The target was Ran-binding protein 10 from Paenibacillus.

Target sequence: MKKLSTLFLLSLILLFGFNQGVYAATVGDSLTFPEEGWNRYDDTDSHIQYEGDGWFKSTNGTFYNGSETLTNDNNEKFIKFNFTGTKIRLITTVSIWKTQNYTLSLDGIEYPYTQYNKRSAFQAISFEKTGLPQGEHTLIIKTNGAIGMDAFDIDGILKTYNPDIKNTPGQDTPKDIGRAILVVTMDTGLEKEFDLSMKEVNDFIAWYEAKQAGSGTASYAINKHKNNIGPFSSRNYYVIFNKILTFEVSEYSTK

Starting minibinder sequence: SAEETFSEIIKALEEEDDEKARAILNEMIKKFSSRILNAVEMAMYPVEEYLRKKREAEGGRRQ

Computed backbone of the complex, before any changes:
Amino acid sequence: MKKLSTLFLLSLILLFGFNQGVYAATVGDSLTFPEEGWNRYDDTDSHIQYEGDGWFKSTNGTFYNGSETLTNDNNEKFIKFNFTGTKIRLITTVSIWKTQNYTLSLDGIEYPYTQYNKRSAFQAISFEKTGLPQGEHTLIIKTNGAIGMDAFDIDGILKTYNPDIKNTPGQDTPKDIGRAILVVTMDTGLEKEFDLSMKEVNDFIAWYEAKQAGSGTASYAINKHKNNIGPFSSRNYYVIFNKILTFEVSEYSTK
Amino acid sequence: SAEETFSEIIKALEEEDDEKARAILNEMIKKFSSRILNAVEMAMYPVEEYLRKKREAEGGRRQ
Repeated sequence: MKKLSTLFLLSLILLFGFNQGVYAATVGDSLTFPEEGWNRYDDTDSHIQYEGDGWFKSTNGTFYNGSETLTNDNNEKFIKFNFTGTKIRLITTVSIWKTQNYTLSLDGIEYPYTQYNKRSAFQAISFEKTGLPQGEHTLIIKTNGAIGMDAFDIDGILKTYNPDIKNTPGQDTPKDIGRAILVVTMDTGLEKEFDLSMKEVNDFIAWYEAKQAGSGTASYAINKHKNNIGPFSSRNYYVIFNKILTFEVSEYSTK
Repeated sequence: SAEETFSEIIKALEEEDDEKARAILNEMIKKFSSRILNAVEMAMYPVEEYLRKKREAEGGRRQ
């Protein structure tokens, strides 16, 4: 049943994912409105964490929504936030008045970044990354010089800075430690019980939340582990997103 | 003075010497707040555009 849908979804991802970004605006271009497939968020969004001294709001009609957040001093500063989705653009002023000594980290990976440009532009794309795994991501900018922020384009939502999310590559979080009984109640009232590690529970929750947000598969495979009795090399129970009524997580000690 | 500094920035921009213009602004960081520096930068953007258009017009008239 799922085999045809899976092949179709893979084909769509290859077709659209491969072509995305080929004809879009590029770094250095002014972009006063988000392109199709992007949502624009303002620099004043409360999820954005501006660390350091000297941040202020500059008002002018050249900025998105009439303002940008910036500082010109040489003290250490950070811009930090999380976001969901598969892609991001930073929309900033670029000019000869900006420093060239930035570091940008996205999910712990450093990327080249600057707001310096020979020709000044407002509402310009200063950074773009596409093709991220669907999920939550963490972005950090550090500098010891002039920096500003005008808007953000993403295909999801902005979230408060949290570097401890599961999308950090190769890292289990403290919430992945331990075991639990996961009880999934179907919309018919049927209950299914699974004895899982907390990592497996958290992976299930991540799938459910991603599908609720509009991405991911319509079904999820839960490993049956101790209920894999007989000649089977593996045994999974598939739950269908639209048929789940509730689920309950009961952590337990193995002491 | 501020008027002299402003004139020096405009002259550097006229000569397309971005390094000099930025160096002058960086000296102003020692004396002025980020708000004042931002006001100077915002005032310089129209000057930059005017100078760019002037160069293009002069280059376009050469026959």

The structures and binding changes described here were predicted by computation, and none was measured.

## Mutant N38M

N38M was strongly disfavored by the calculation relative to the starting design. On the binder's third helix, N38 had rested against target residues F56 and L70 while hydrogen-bonding to S58. The mutant could not be placed reliably on the target. Methionine offers a nonpolar surface but lacks the amide of asparagine, which suggested that the site depended on the bond to S58, on a shorter side chain, or on both.

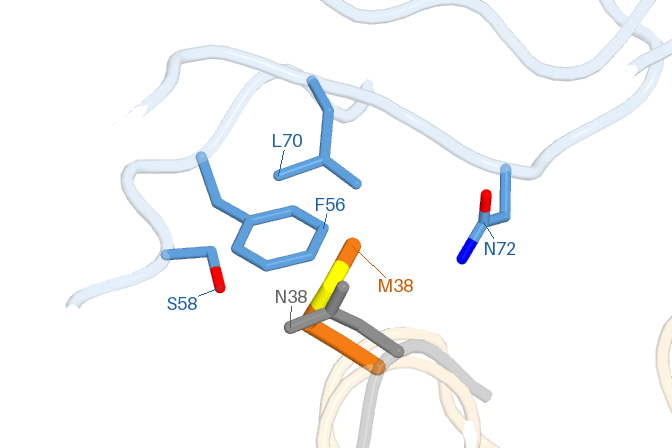
N38M laid onto the earlier design's pose, with the old side chain gray, the new one orange and target residues F56, S58, L70 and N72 blue. Dashes in these pictures mark polar contacts in a single prediction; only those that persist from model to model count as bonds in the text.

## Mutant R22E

Predicted affinity was far lower with R22E. In the starting design, R22 reached from the binder's second helix to hydrogen-bond with the backbone of target I96; with glutamate there, no dependable binding arrangement emerged. A backbone carbonyl needs a hydrogen-bond donor, and exchanging arginine for a shorter side chain that only accepts such bonds probably removed an anchor.

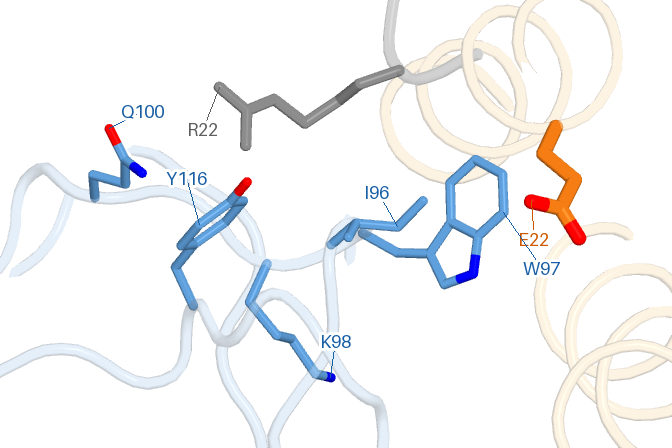
R22E superimposed on the earlier pose, near target residues I96, W97, K98 and Y116.

## Mutant R22Y

The calculation heavily disfavored R22Y. The binder's position again became uncertain once the arginine that bonded to the target's I96 backbone was gone. Tyrosine can donate a hydrogen bond and carries no negative charge, so charge reversal could not account for both results at this position. The reach and flexibility of arginine's charged donor group seemed to matter.

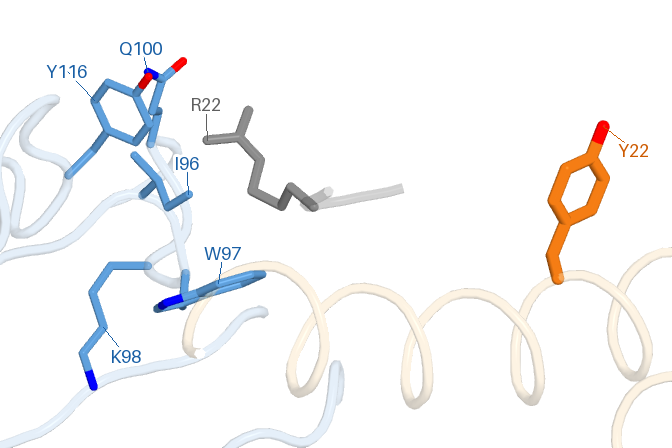
R22Y overlaid on the earlier pose, with target residues I96, W97, K98 and Y116.

## Mutant R35F

R35F lowered the predicted affinity. R35, on the binder's third helix, had lain against target F56. Phenylalanine might in principle have paired with that ring, but the mutant gave no trustworthy model of the complex. An aromatic neighbor was apparently not enough to make this a good site for an aromatic side chain.

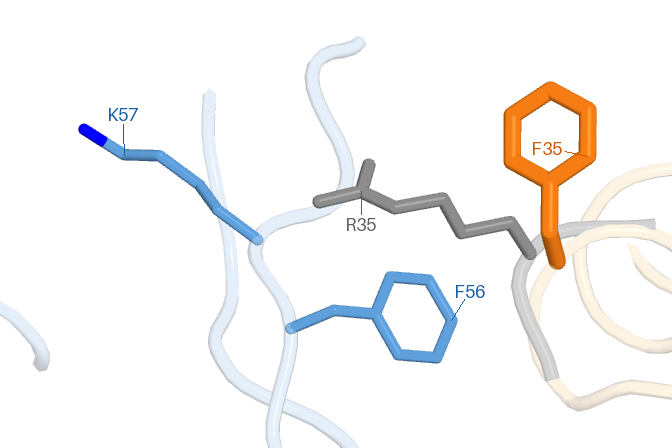
R35F beside target residues F56 and K57.

## Mutant L25H

With L25H, predicted affinity was essentially unchanged, and the starting design remained the running best. Leucine and histidine both met target W97 from the binder's second helix, so the imidazole ring appeared to be an adequate substitute against the indole. Elsewhere, binder I29 gained a contact with target N74, while binder D18 lost its contact with target I96.

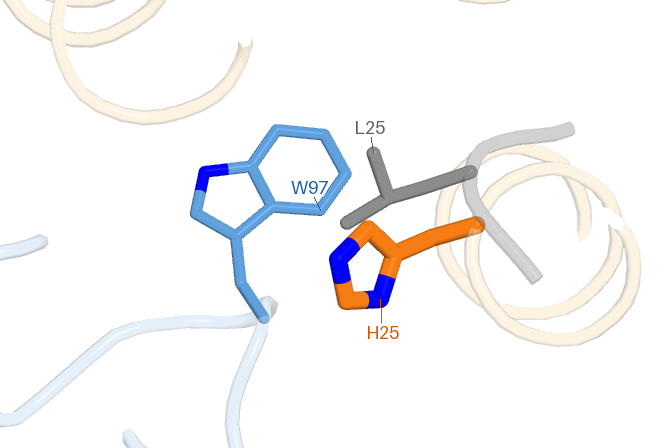
L25H next to target W97.

## Mutant M42L

M42L was neither favored nor disfavored by the calculation and was not kept. M42, on the binder's third helix, had contacted target N60, F63 and F122, and the shorter leucine retained all but F63. Packing also shifted around target W97, which lost binder L13 and A21 and gained M28. Either hydrophobic side chain seemed able to cover enough of the patch.

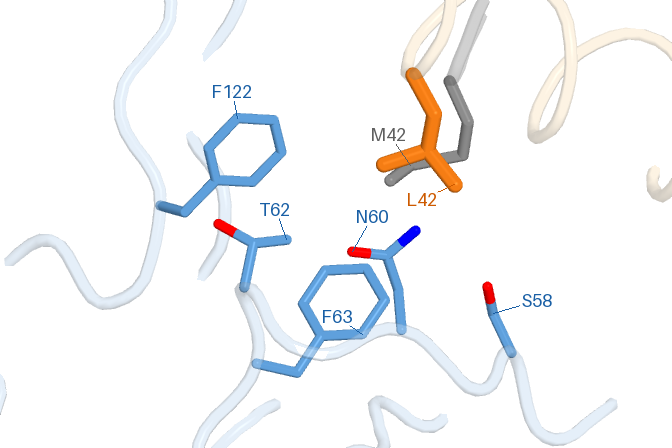
M42L among target residues N60, F63 and F122.

## Mutant E48L

E48L brought a large drop in predicted affinity. From the binder's third helix, E48 had formed hydrogen bonds with target W97 and S120, both in loops. Leucine can form neither, and the mutant had no well-defined placement. The likely lesson was that the indole NH and serine hydroxyl needed an acceptor, even though much of the tryptophan was covered by nonpolar residues.

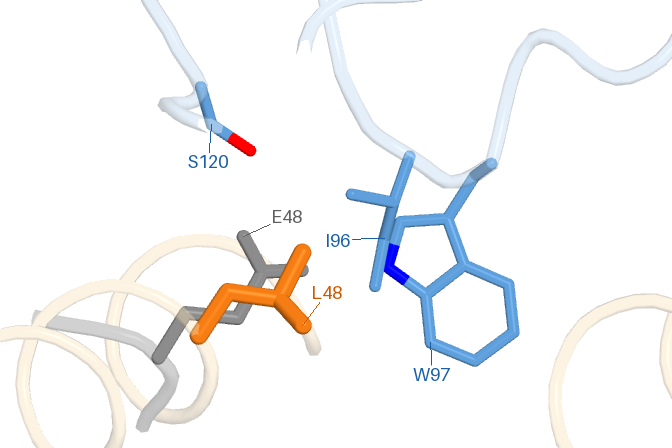
E48L with target residues I96, W97 and S120.

## Mutant I29N

I29N was favored by the calculation and became the running best. Isoleucine at this position on the binder's second helix had made no lasting contact with the target. Asparagine grazed target N72 and N74, and binder S34 gained a hydrogen bond to target D73. A small amide plausibly suited this polar loop better than a hydrocarbon did, although its own contacts were slight.

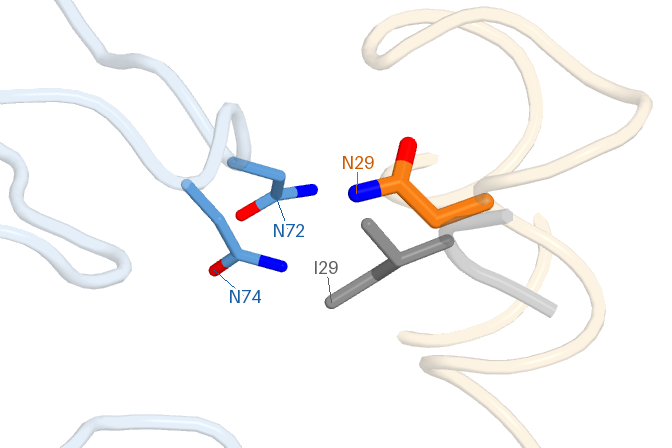
I29N near target residues N72 and N74.

## Mutant L37V

Adding L37V raised the predicted affinity, and the running best became I29N+L37V. Both leucine and valine only brushed target N72 from the binder's third helix, so direct contact did not explain the gain. Binder E41 acquired a salt bridge with target K98, while binder S34 lost its packing against target N72 and its bond to the D73 backbone. The smaller side chain may have let the helix settle differently.

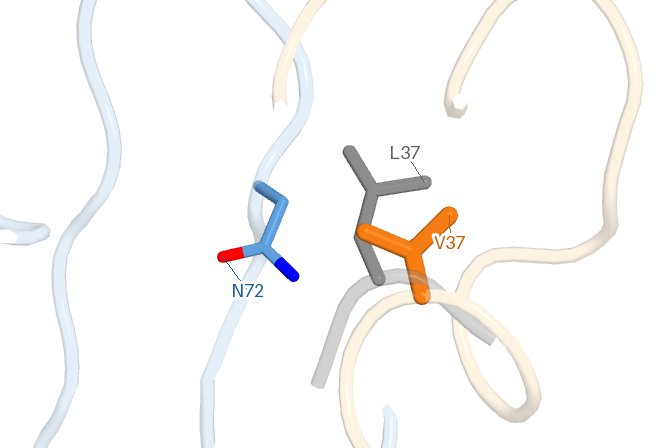
L37V beside target N72.

## Mutant E41I

E41I left predicted affinity about level with the running best and was not carried forward. Binder E41 had both leaned on target W97 and paired with target K98. Isoleucine preserved the tryptophan contact but gave up the salt bridge, and binder M42 lost touch with target F122. The charge pair therefore appeared dispensable, perhaps because nonpolar packing made up for it.

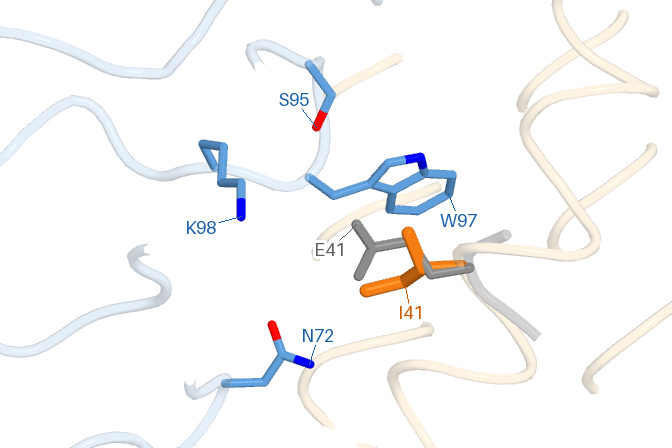
E41I with target residues N72, S95, W97 and K98.

## Mutant Y45K

The calculation strongly disfavored Y45K. In the running best, Y45 on the binder's third helix fitted against target S95, W97, S120 and F122 and hydrogen-bonded to S95. Lysine kept only the contacts with S120 and F122. Binder E41 picked up a bond to target S95, but a thin, charged chain probably could not fill the space of a broad ring.

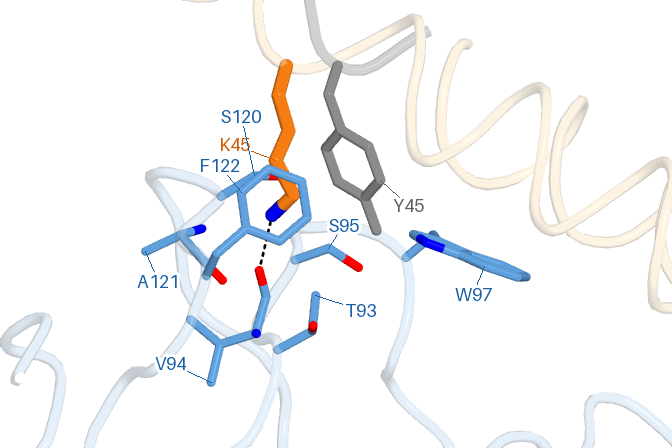
Y45K amid target residues S95, W97, S120 and F122.

## Mutant Y45F

Predicted affinity hardly moved with Y45F, and tyrosine stayed in the running best. Phenylalanine lost the hydrogen bond to target S95 and the contact with W97, yet it still lay against the target's S95, S120 and F122 and also reached T93 and A121. Set beside the lysine mutant, this implied that the ring mattered more than the hydroxyl.

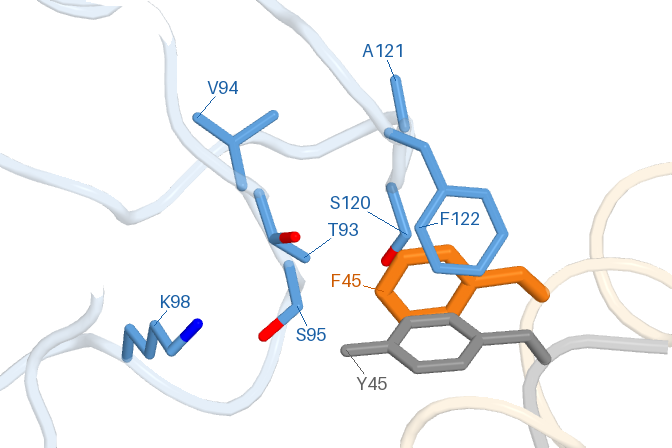
Y45F with target residues T93, S95, S120, A121 and F122.

## Mutant Y45L

Y45L gave a much lower predicted affinity. Of the target residues that had surrounded the tyrosine, leucine touched only F122, and the renewed contacts of binder S34 with target N72 and D73 did not offset the loss. Hydrophobicity alone thus seemed insufficient. The substitutions at this position together pointed to a need for the length and flat face of an aromatic ring.

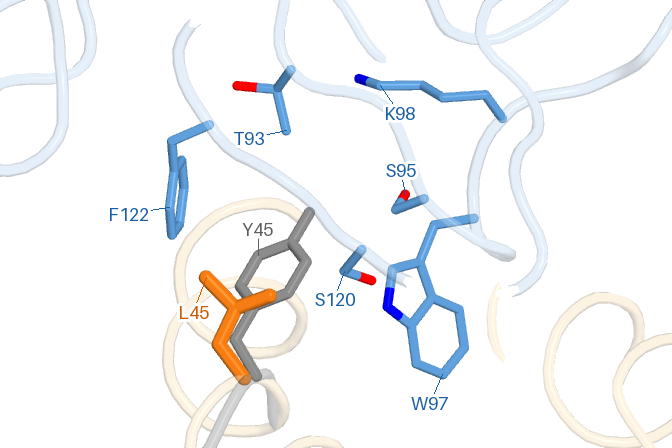
Y45L near target residues S95, W97, S120 and F122.

## Mutant E48K

E48K was disfavored by a wide margin in the calculation. Lysine still touched target W97, but it lost glutamate's hydrogen bonds to W97 and S120 and its contact with I96. The bond from binder R22 to the target's I96 backbone disappeared as well. As with leucine, the missing acceptor was a likely cause, possibly compounded by placing a positive charge near target K118 and R119.

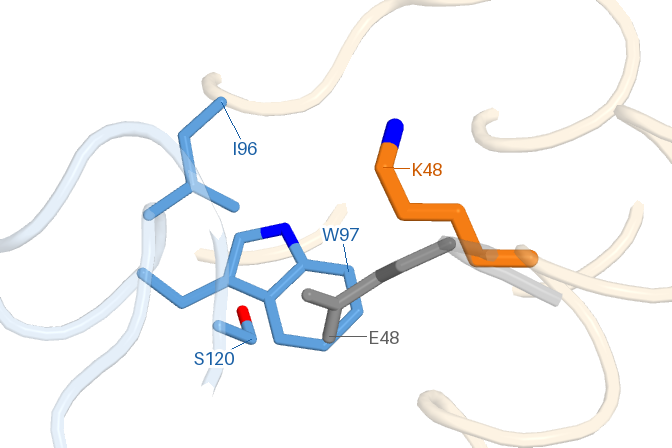
E48K beside target residues I96, W97 and S120.

## Mutant R35E

Predicted affinity was lower for R35E than for the running best. Binder R35 had by now only skimmed target F56 and K57, whereas glutamate sat more firmly against F56, so the contacts did not explain the result. Since phenylalanine had also been disfavored here, arginine may have contributed through its positive charge or through an effect on the binder's own helix.

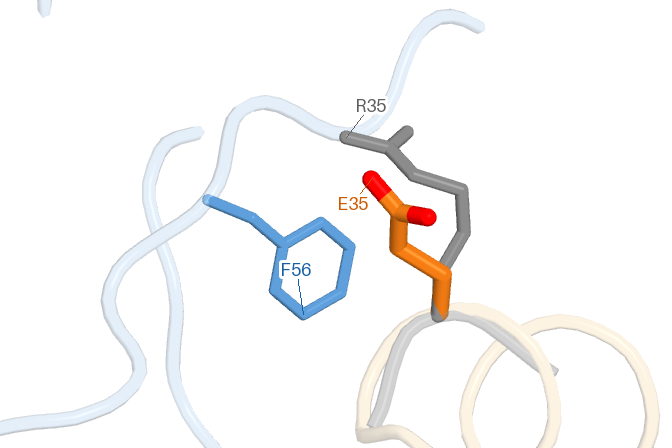
R35E and target F56, with the old binder laid onto the new pose.

## Mutant E48W

With E48W, predicted affinity fell steeply. The new tryptophan spread across target I96, K118, R119 and S120, and binder E56 gained a salt bridge with target R119, but the hydrogen bonds to target W97 and S120 were gone. Aliphatic, basic and aromatic replacements had now all fared badly, suggesting that added surface could not stand in for a well-placed carboxylate.

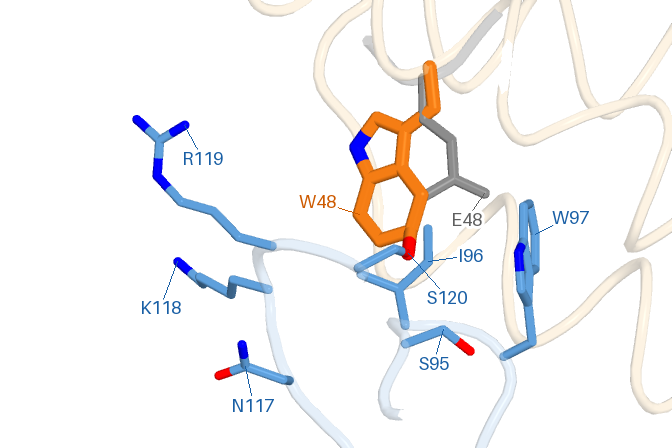
E48W among target residues I96, W97, K118, R119 and S120.

## Mutant N29R

The calculation favored N29R, which joined L37V in a new running best. Binder N29 had made only glancing contact with target N72. Arginine lay along the target's N72 and D73 and hydrogen-bonded to both N72 and the backbone of W97. Binder R22 also gained packing against target I96 and Y116, and binder N26 bonded to target N74, although binder D18 lost a bond to Y116. Arginine probably helped because it was long enough to bridge neighboring target loops.

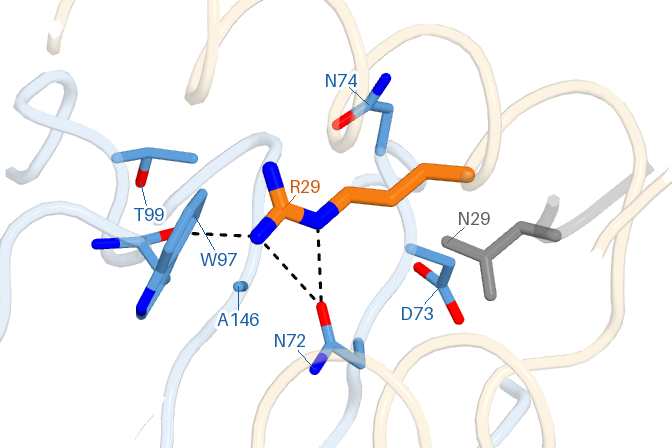
N29R with target residues N72, D73, N74 and W97.

## Mutant L13T

L13T made no appreciable difference to predicted affinity and was not adopted. L13, on the binder's first helix, had rested against target W97, which the smaller threonine scarcely reached. This contact seemed peripheral, presumably because other binder residues already covered the indole.

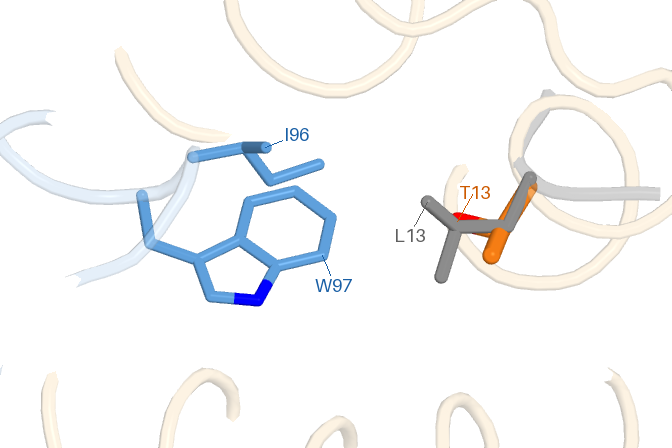
L13T near target residues I96 and W97.

## The final design

The best design overall was I29R+L37V, with position 29 having passed through asparagine. Its predicted affinity was far higher than that of the starting design, and its interface was modelled with confidence.

Final sequence: SAEETFSEIIKALEEEDDEKARAILNEMRKKFSSRIVNAVEMAMYPVEEYLRKKREAEGGRRQ

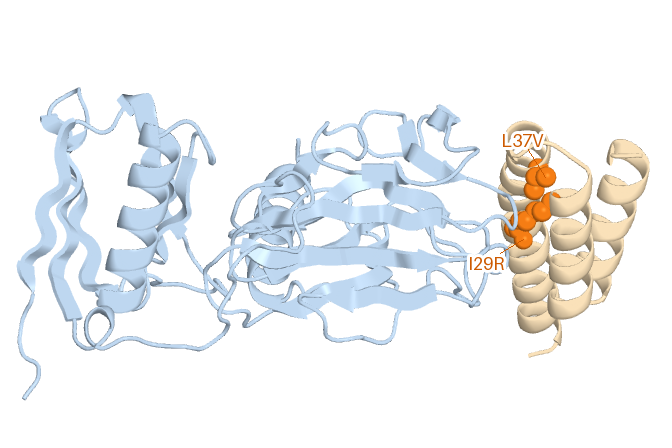
The whole final complex, with the target pale blue, the binder pale orange and the side chains of I29R+L37V as orange spheres.

## What the target wanted

The predictions favored a binder that enclosed target W97 and secured the surrounding surface with hydrogen bonds. Binder I9, L13, A21, L25, E41 and M44 contributed to the enclosure, which was forgiving where tested: threonine at 13, histidine at 25 and isoleucine at 41 were each tolerated. On the patch around target F122, binder position 42 accepted methionine or leucine.

Other binder positions were more exacting. The calculation favored arginine at 22 to bond with the target backbone at I96 and K98, asparagine at 38 to bond with target S58, an aromatic ring at 45 against target S95, S120 and F122, and glutamate at 48 to accept bonds from target W97 and S120. It also preferred a long hydrogen-bond donor, arginine, at 29, valine over leucine at 37, and the original arginine at 35. The changes to avoid, by these predictions, were removing the ring at 45 and trading the polar anchors at 22, 38 or 48 for hydrophobic bulk or, at 22 and 48, for the opposite charge.